Biochemist: What is the target, and where is the site?

Structural biologist: It is an ArgK domain-containing protein from Mucoromycota, possibly just one domain. The site is a largely hydrophobic strand near its N-terminus, with neighboring helices and loops. Every binding effect here is a prediction from computed structures, not a measurement.

Biochemist: The target sequence is: MVAEMVDMFVLLVPPAGGDELQGLKKGIVELSDLVLVNKSDGALTDSARTAAMEYTSALKFLQPANAVWRPKVICVSSVEQSGMDKAWEAMSEYLGVMTDAGLLDQKRSEQRRLWMWRQITTELLDRLNRDPTVRTTAKRLEQHVFDGEMASGQAADRVVDEFLSAHAGEGR

Our 64-residue minibinder starts as: MRFDILEWLEDLKDAALPELDDDEAFAVNFLSMEPSEDGKTATIEADVFSPKGQAEVTWTVELR

A model of the two together, with the target as the first chain:
Amino acid sequence: MVAEMVDMFVLLVPPAGGDELQGLKKGIVELSDLVLVNKSDGALTDSARTAAMEYTSALKFLQPANAVWRPKVICVSSVEQSGMDKAWEAMSEYLGVMTDAGLLDQKRSEQRRLWMWRQITTELLDRLNRDPTVRTTAKRLEQHVFDGEMASGQAADRVVDEFLSAHAGEGR
Amino acid sequence: MRFDILEWLEDLKDAALPELDDDEAFAVNFLSMEPSEDGKTATIEADVFSPKGQAEVTWTVELR
């Protein structure tokens, strides 16, 4: 079992969502094979159940990444030693189901593709932010957009066009 | 069945993103786990994700 946990995405969350959850929740919930709601004990038990219901509902509306595994949400507590066995059962079931269906290689391939595109986005923003002429143009256009003198999409197109023009032939 | 999954996840988070607070949300993508020859430890490869960043980690855990 332990040697067989490959390409499983486990999300650990607190029982009441905070600002940090907003930074994670966009693409991460969609990638999750298992969500563990931590600290599901004491005064936080009701909050943990509510959060678990919300994650379960959100996952039901997403298209599954594959036909054989539907993500699970489990409340856990190390203090009460509750839910841990269910978490391990889910991880063991995931591995068995994905191995039997031959989908682990496909899952890894999709993850590599996703990370390539995230790296592209990060690198482009990094290069754009390092260009002082483009930064100056962006600052100027921000004021026009704030003042209602220019549409946001038009300003973005001009900043991107200026960046691409200034850097033609450098990063091909 | 002696593994504390929460302890594992916290250990992986601390190794990968030590600036992340204890009650912040994070995700772990388990890439591999290789038991040692004597079966007393295992080496885990994983990606750890948070709002503050992401990192790949190789971490050795004791098996009980």
């Amino acid at each position: 079992m332990v040697a067989e946990m490959v390409d499983m995405f486990v999300l650990l969350v607190p029982p009441a969502g905070g600002d940090e959850l907003q930074g994670l929740k966009k693409g991460i919930v969609e990638l999750s094979d298992l969500v563990l709601v931590n600290k599901s004990d004491g005064a936080l038990t009701d909050s943990a159940r509510t959060a678990a219901m919300e994650y379960t509902s959100a996952l039901k509306f997403l298209q599954p990444a594959n036909a054989v595994w539907r993500p699970k949400v489990i409340c856990v507590s190390s203090v009460e030693q509750s839910g841990m066995d269910k978490a391990w059962e889910a991880m063991s079931e995931y591995l068995g189901v994905m191995t039997d269906a031959g989908l682990l290689d496909q899952k890894r391939s999709e993850q590599r593709r996703l990370w390539m595109w995230r790296q592209i986005t990060t690198e482009l923003l990094d290069r754009l932010n390092r260009d002082p002429t483009v930064r100056t143009t962006a600052k100027r256009l921000e004021q026009h957009v704030f003042d209602g003198e220019m549409a946001s999409g038009q300003a973005a197109d001009r900043v991107v066009d200026e960046f691409l023009s200034a850097h033609a032939g450098e990063g091909r | 069945m002696r593994f504390d999954i929460l302890e594992w996840l916290e250990d992986l988070k601390d190794a990968a993103l030590p600036e992340l607070d204890d009650d912040e949300a994070f995700a772990v993508n388990f890439l591999s786990m290789e038991p040692s020859e004597d079966g007393k430890t295992a080496t885990i490869e994983a990606d750890v994700f948070s709002p503050k960043g992401q990192a790949e980690v190789t971490w050795t855990v004791e098996l009980r």

How do they meet?

Structural biologist: The binder's first strand pairs with the target backbone between Asp7 and Leu12. Its helix lies against target Val10, Met84 and Met91, and its other strands reach target Trp115.

Biochemist: What happens to the binder with F3H, L9E and F49S?

Structural biologist: The modelled interaction gets weaker, and no reliable pose emerges. Originally, Phe3 in the opening loop meets target Trp88, helix residue Leu9 meets target Val10, and Phe49 on the second strand covers target Phe9 and Trp115. Making all three polar probably spoils those hydrophobic contacts. The starting design stays the current lead.

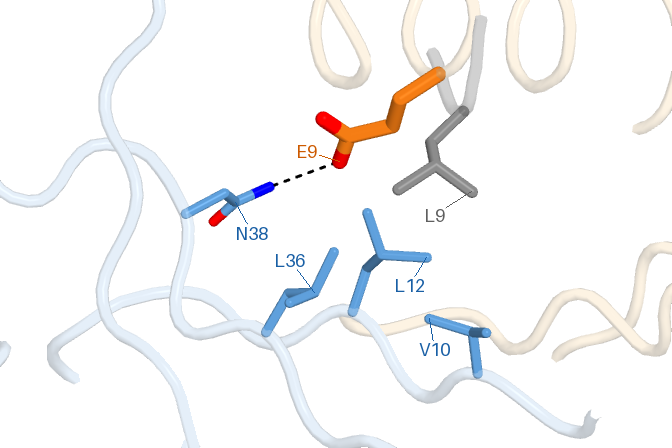
L9E near target Val10, Leu12, Leu36 and Asn38, with the old side chain gray, the new one orange and target residues blue. Each close-up shows one of several predicted models, with close polar atoms joined by dashes; the discussion ignores those that don't recur across predictions.

Biochemist: How about R2H, E34V and Q54D?

Structural biologist: This variant is predicted to be beneficial and becomes the current lead. Position 2 makes no stable contact either way, while Val34 on the first strand now grazes target Ala3. On the third strand, Asp54 gives up glutamine's packing on target Trp115 and just brushes target Gln119. Binder Ala27 gains target Ile28, but binder Asn29 loses its hydrogen bond to target Gln111. These mixed changes don't clearly explain the gain.

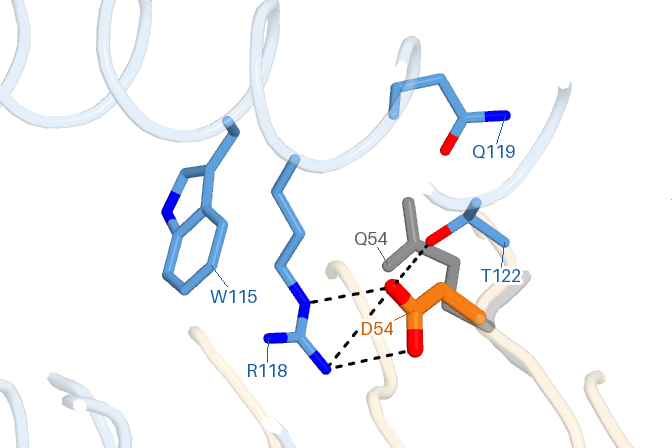
Q54D near target Trp115, Arg118, Gln119 and Thr122.

Biochemist: And F26I with M33I, both on the first strand?

Structural biologist: The modelled interaction gets stronger, so both are carried forward. Ile26 keeps phenylalanine's backbone bonding and packing with target Leu12. Ile33 settles against target Val6, where methionine only skimmed target Ala3 and Glu4. Binder Ala25 gains a backbone bond to target Glu20, though some packing elsewhere is lost. Isoleucine suits strands, and the new hydrophobic contact may help.

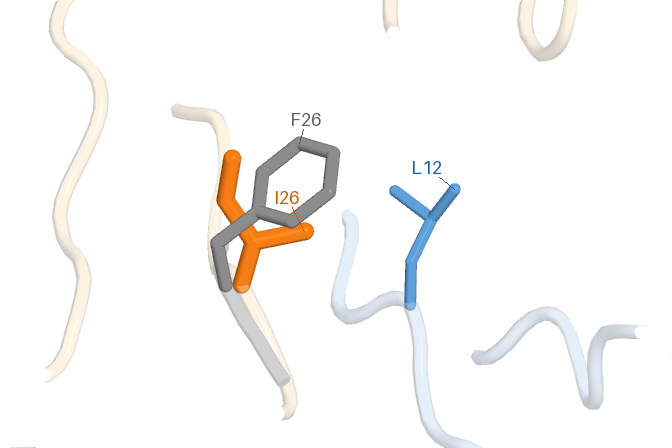
F26I beside target Leu12.

Biochemist: What do F3P, I5V and L9M do?

Structural biologist: They are predicted to be beneficial, giving a new current lead. Pro3 keeps target Trp88 but releases Met91. In the helix, Val5 contacts target Ala87, Trp88 and Met91, where isoleucine met Leu36, and flexible Met9 reaches target Val10 as well as Leu12. Binder Trp8 also gains target Trp88, while the bond to target Glu20 goes. Together, the edits seem to seat the helix better on this hydrophobic surface.

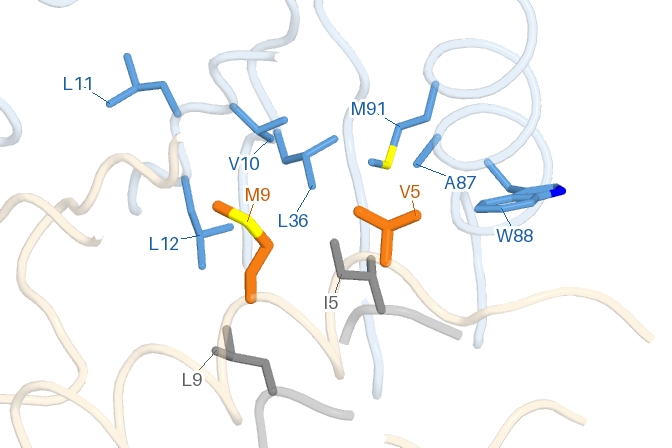
I5V and L9M near target Val10, Leu12, Leu36, Ala87, Trp88 and Met91.

Biochemist: What about D4E, V34L and E56D?

Structural biologist: The modelled interaction gets much weaker, and the edits are dropped. Loop position 4 still grazes target Met84, and position 56 on the third strand stays unengaged. Leu34 packs against target Glu4 instead of brushing Ala3, while binder Val5 loses target Ala87. Such modest changes leave the size of the drop unexplained.

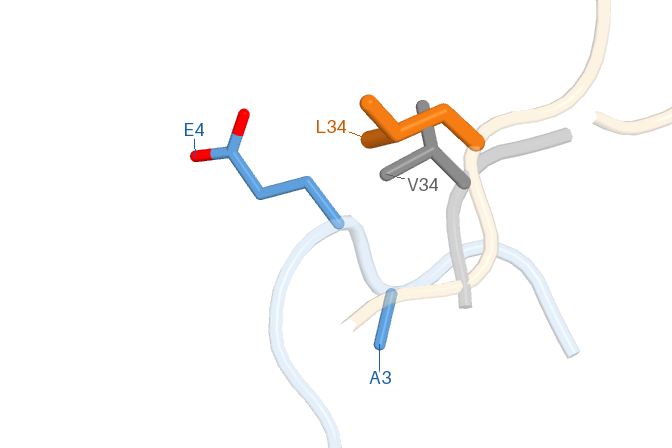
V34L near target Ala3 and Glu4.

Biochemist: How does V28A with F30K fare?

Structural biologist: The pair is predicted to be strongly deleterious, with no dependable pose, and is discarded. In the current lead, these strand residues bond to the backbone of target Val10, Asp7 and Met8, and the Phe30 ring rests on target Val10 and Met91. Alanine favors strands less than valine, and lysine puts charge on a hydrophobic patch; either could undermine the pairing.

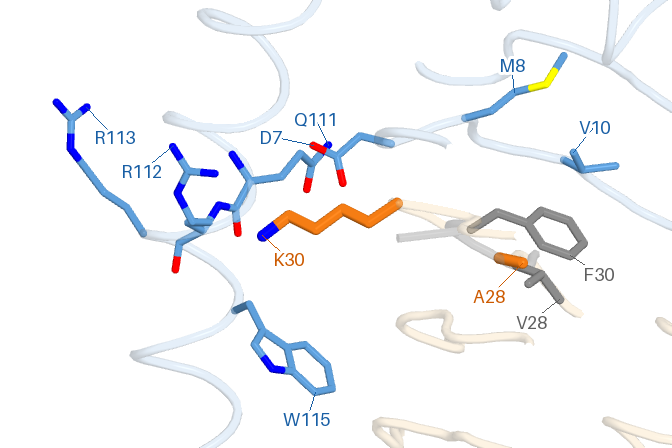
F30K and V28A, overlaid on the earlier design's pose, near target Asp7, Met8, Val10 and Trp115.

Biochemist: And A25E with N29E?

Structural biologist: These are predicted to be neutral, so the current lead stands. Glu25, in the loop before the first strand, keeps target Val13 and adds packing and a hydrogen bond with target Leu24. On the strand, Glu29 keeps target Phe9, but trades asparagine's hydrogen bond to target Gln111, present again in the current lead, for a like charge near target Asp7. Gain and cost may cancel.

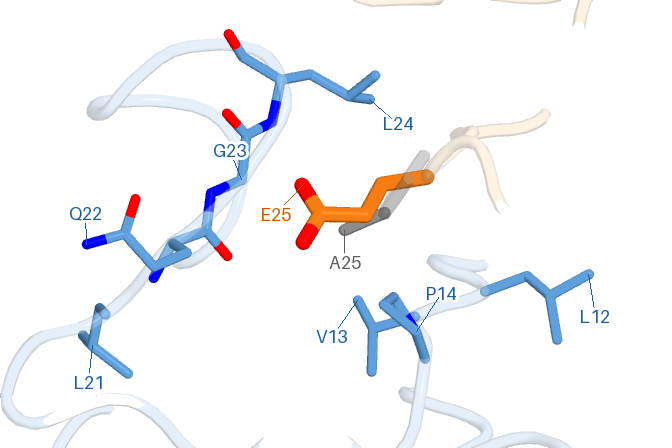
A25E near target Val13, Pro14, Gly23 and Leu24.

Biochemist: What comes of E10P, I26M and L31R?

Structural biologist: A much weaker modelled interaction, so none is kept. Pro10 loses glutamate's light touch on target Leu12 and Asn38, while Met26 preserves the contacts with target Leu12. On the strand, Arg31 bonds to the backbone of target Val6, where leucine's backbone bonded to target Arg108. The pose shifts: binder Asp22 gains a salt bridge to target Lys39, but binder Val5 and Leu6 lose packing. Proline may distort the helix.

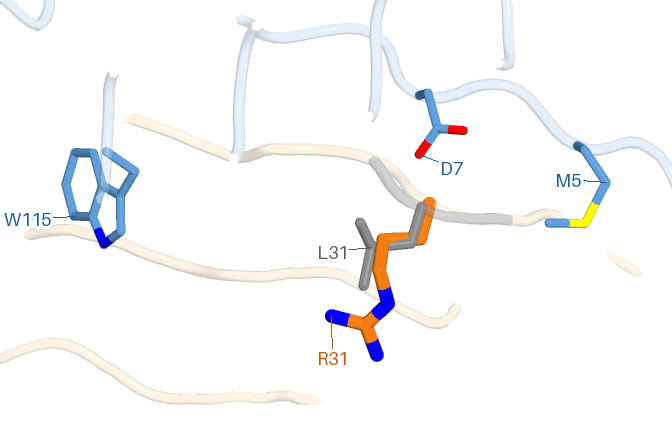
L31R near target Met5, Asp7 and Trp115.

Biochemist: How about W8Y and N29H?

Structural biologist: This variant is predicted to be strongly deleterious and is set aside. In the helix, Tyr8 loses tryptophan's contact with target Trp88. His29 keeps target Phe9 and hydrogen-bonds to target Asp7 instead of Gln111. Binder Val5 and Ala27 lose target Ala87 and Phe9, respectively. The smaller ring at position 8 may loosen the helix's seating, though the edits aren't separated.

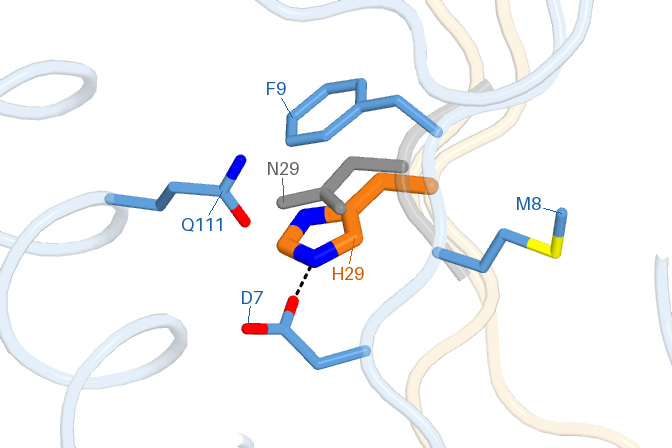
N29H near target Asp7, Met8, Phe9 and Gln111.

Biochemist: What about P3F, V28I and F30I?

Structural biologist: The modelled interaction weakens sharply, leaving the current lead in place. Phe3 still meets target Trp88, and the backbone bonds at positions 28 and 30 survive. But Ile30 packs on target Val6 instead of Val10 and Met91, and binder Val5, Leu6 and Trp8 each lose packing. Strand pairing apparently isn't enough without the hydrophobic contacts beside it.

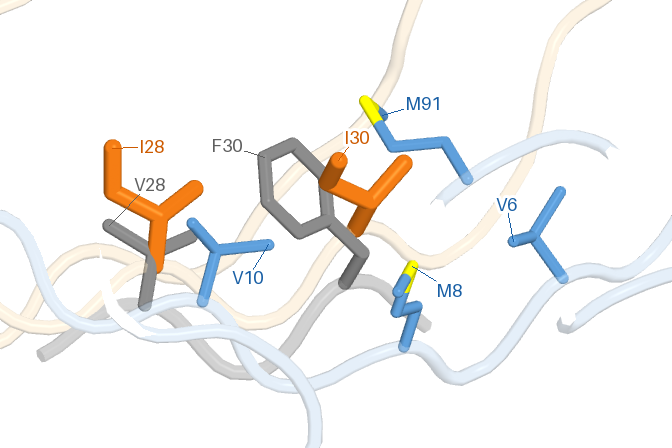
F30I and V28I near target Val6, Met8, Val10 and Met91.

Biochemist: And L31K, V34I and P35F, along the first strand?

Structural biologist: The modelled interaction is essentially unchanged, and they aren't adopted. Lys31 loses the backbone bond to target Arg108 and only skims target Met5 through Asp7. Ile34 grazes target Val2 and Ala3, and Phe35 meets target Trp88 where proline met Val2. The aromatic contact may offset the lost bond.

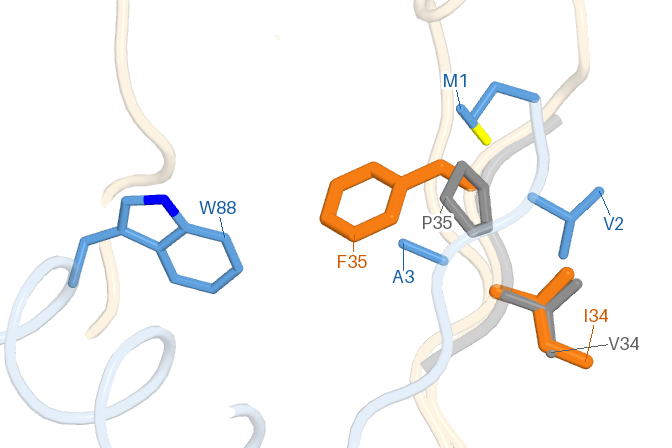
P35F and V34I near target Met1, Val2, Ala3 and Trp88.

Biochemist: What do H2R and D4R do in the opening loop?

Structural biologist: They are predicted to be strongly deleterious and are rejected. In the current lead, His2 rests against target Asp85 and Trp88, and Asp4 grazes target Met84. Neither arginine holds a contact, and binder Val5 loses target Ala87. Losing histidine's packing may matter, as may removing an aspartate that could stabilize the start of the helix.

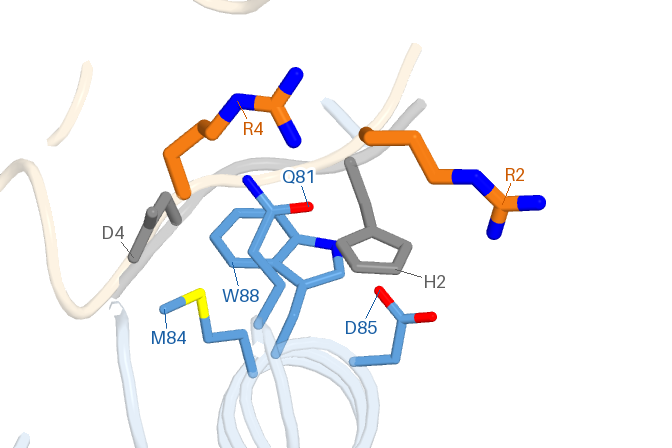
H2R and D4R near target Gln81, Met84, Asp85 and Trp88.

Biochemist: How do P3F, M9L and E56R fare?

Structural biologist: The modelled interaction gets far weaker, so the current lead stays. Phe3 retains target Trp88, Leu9 keeps target Leu12 but loses Val10, and Arg56 newly brushes target Trp115. A salt bridge from binder Asp22 to target Lys39 doesn't rescue it. Reversing two earlier edits suggests that Pro3, Met9 or both contribute.

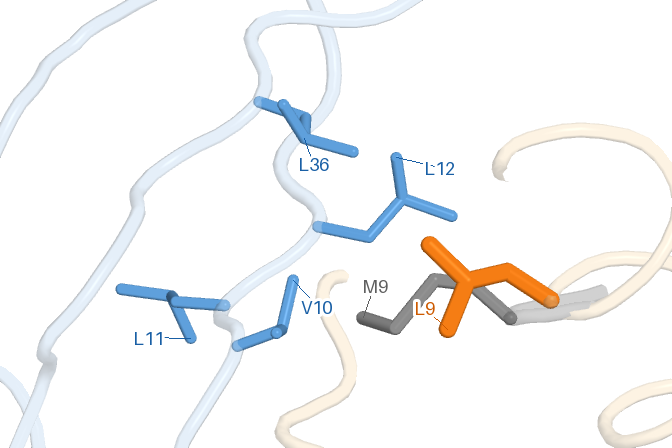
M9L near target Val10, Leu11, Leu12 and Leu36.

Biochemist: What about E7Q and E10L in the helix?

Structural biologist: The pair is predicted to be beneficial and joins the current lead. Position 7 has no stable contact before or after. Leu10 grazes target Leu12, where glutamate grazed both Leu12 and Asn38. The contacts explain little, though removing charge beside a hydrophobic residue could help.

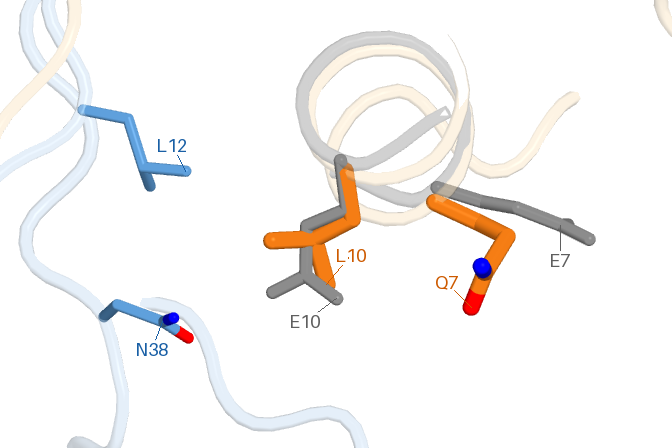
E10L and E7Q near target Leu12 and Asn38.

Biochemist: And A27I with F30Y?

Structural biologist: Here the modelled interaction gets weaker, and neither is kept. On the strand, Ile27 adds target Leu24 and Val29 to alanine's partners, Phe9, Leu11 and Ile28. Tyr30 keeps all of phenylalanine's contacts, and binder Asp54 gains a salt bridge to target Arg118. Crowding at position 27, or a hydroxyl among hydrophobic neighbors at 30, might outweigh the additions.

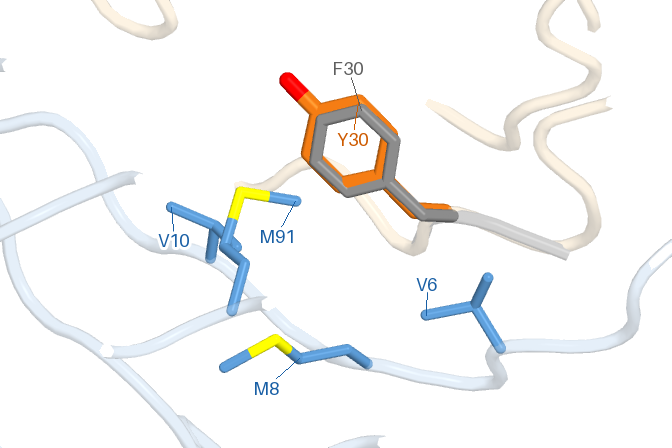
F30Y near target Val6, Met8, Val10 and Met91.

Biochemist: What happens with L10F, A25L and I33Y?

Structural biologist: They are predicted to be deleterious and are dropped. Phe10 packs more fully on target Leu12, and Leu25 exchanges target Val13 for Leu11, Pro14, Glu20 and Leu24. Tyr33 bonds to the backbone of target Glu4 but loses isoleucine's packing on target Met1 and Val6. Binder Ala27 loses target Ile28, and binder Asp54 switches its salt bridge from target Lys25 to Arg118. The added bulk may displace better-fitting contacts.

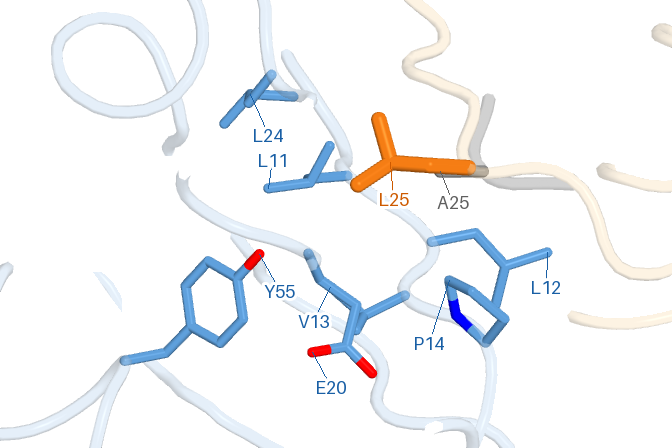
A25L near target Leu11, Val13, Pro14, Glu20 and Leu24.

Biochemist: How about the loop edits H2K and P51N?

Structural biologist: The variant is predicted to be neutral and isn't adopted. Lys2 keeps target Asp85 and Trp88, loses Met84 and forms a salt bridge with target Glu89. Asn51 keeps target Gly23 and bonds to its backbone, but loses proline's contact with target Leu24. Polar gains seem to balance lost packing.

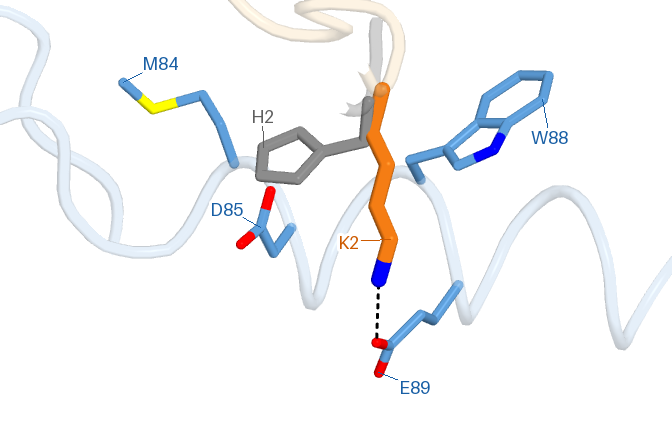
H2K near target Met84, Asp85, Trp88 and Glu89.

Biochemist: And Q7E with I26F?

Structural biologist: The modelled interaction barely changes, so the current lead holds. Position 7 remains unengaged, and Phe26 has the same backbone bonding and packing with target Leu12. This hints that E10L and M33I drove their respective earlier gains, although neither appears as a lone edit.

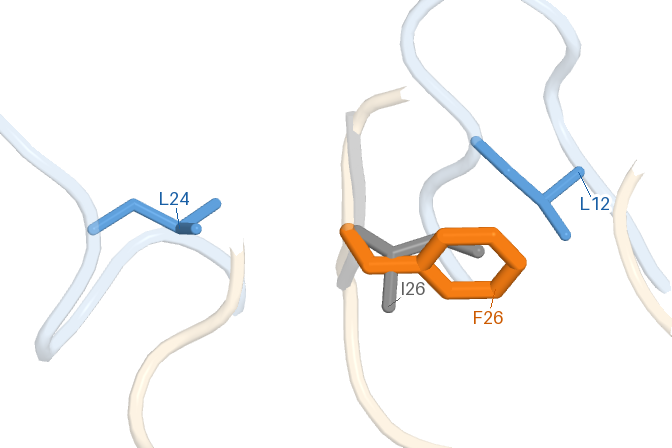
I26F near target Leu12 and Leu24.

Biochemist: Which design comes out best overall?

Structural biologist: The one carrying R2H, F3P, I5V, E7Q, L9M, E10L, F26I, M33I, E34V and Q54D. Its modelled interaction is far stronger than the starting design's, and its interface is confidently predicted.

Its sequence is: MHPDVLQWMLDLKDAALPELDDDEAIAVNFLSIVPSEDGKTATIEADVFSPKGDAEVTWTVELR

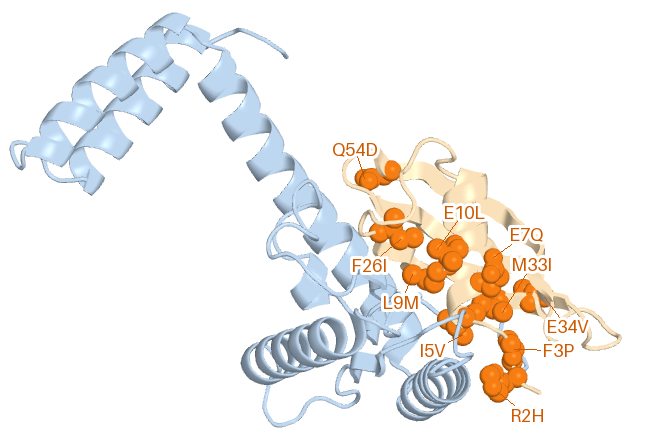
The whole final complex, with the target pale blue, the binder pale orange and side chains that differ from the start as orange spheres.

Biochemist: So what does this target want from a binder?

Structural biologist: The predictions favor a strand, binder positions 26 to 31, paired with target Val6 through Leu12 and backed by hydrophobic packing. That means isoleucine or phenylalanine at 26, small Ala27, Val28, Phe30 on target Val10 and Met91, and Ile33 on target Val6.

They also favor binder His2, Pro3, Val5 and Trp8 around target Trp88, with Leu6, Met9 and Leu10 near target Leu12. Further out, binder Phe49 covers target Phe9 and Trp115, and Asp54 pairs with target Lys25.

The predictions argue against charge at binder positions 9 and 30, proline at 10, and replacing Phe30 or Trp8, although these lessons come from grouped edits. Extra bulk or salt bridges don't reliably improve modelled binding, and several of the poorest variants lose the small contact between binder Val5 and target Ala87.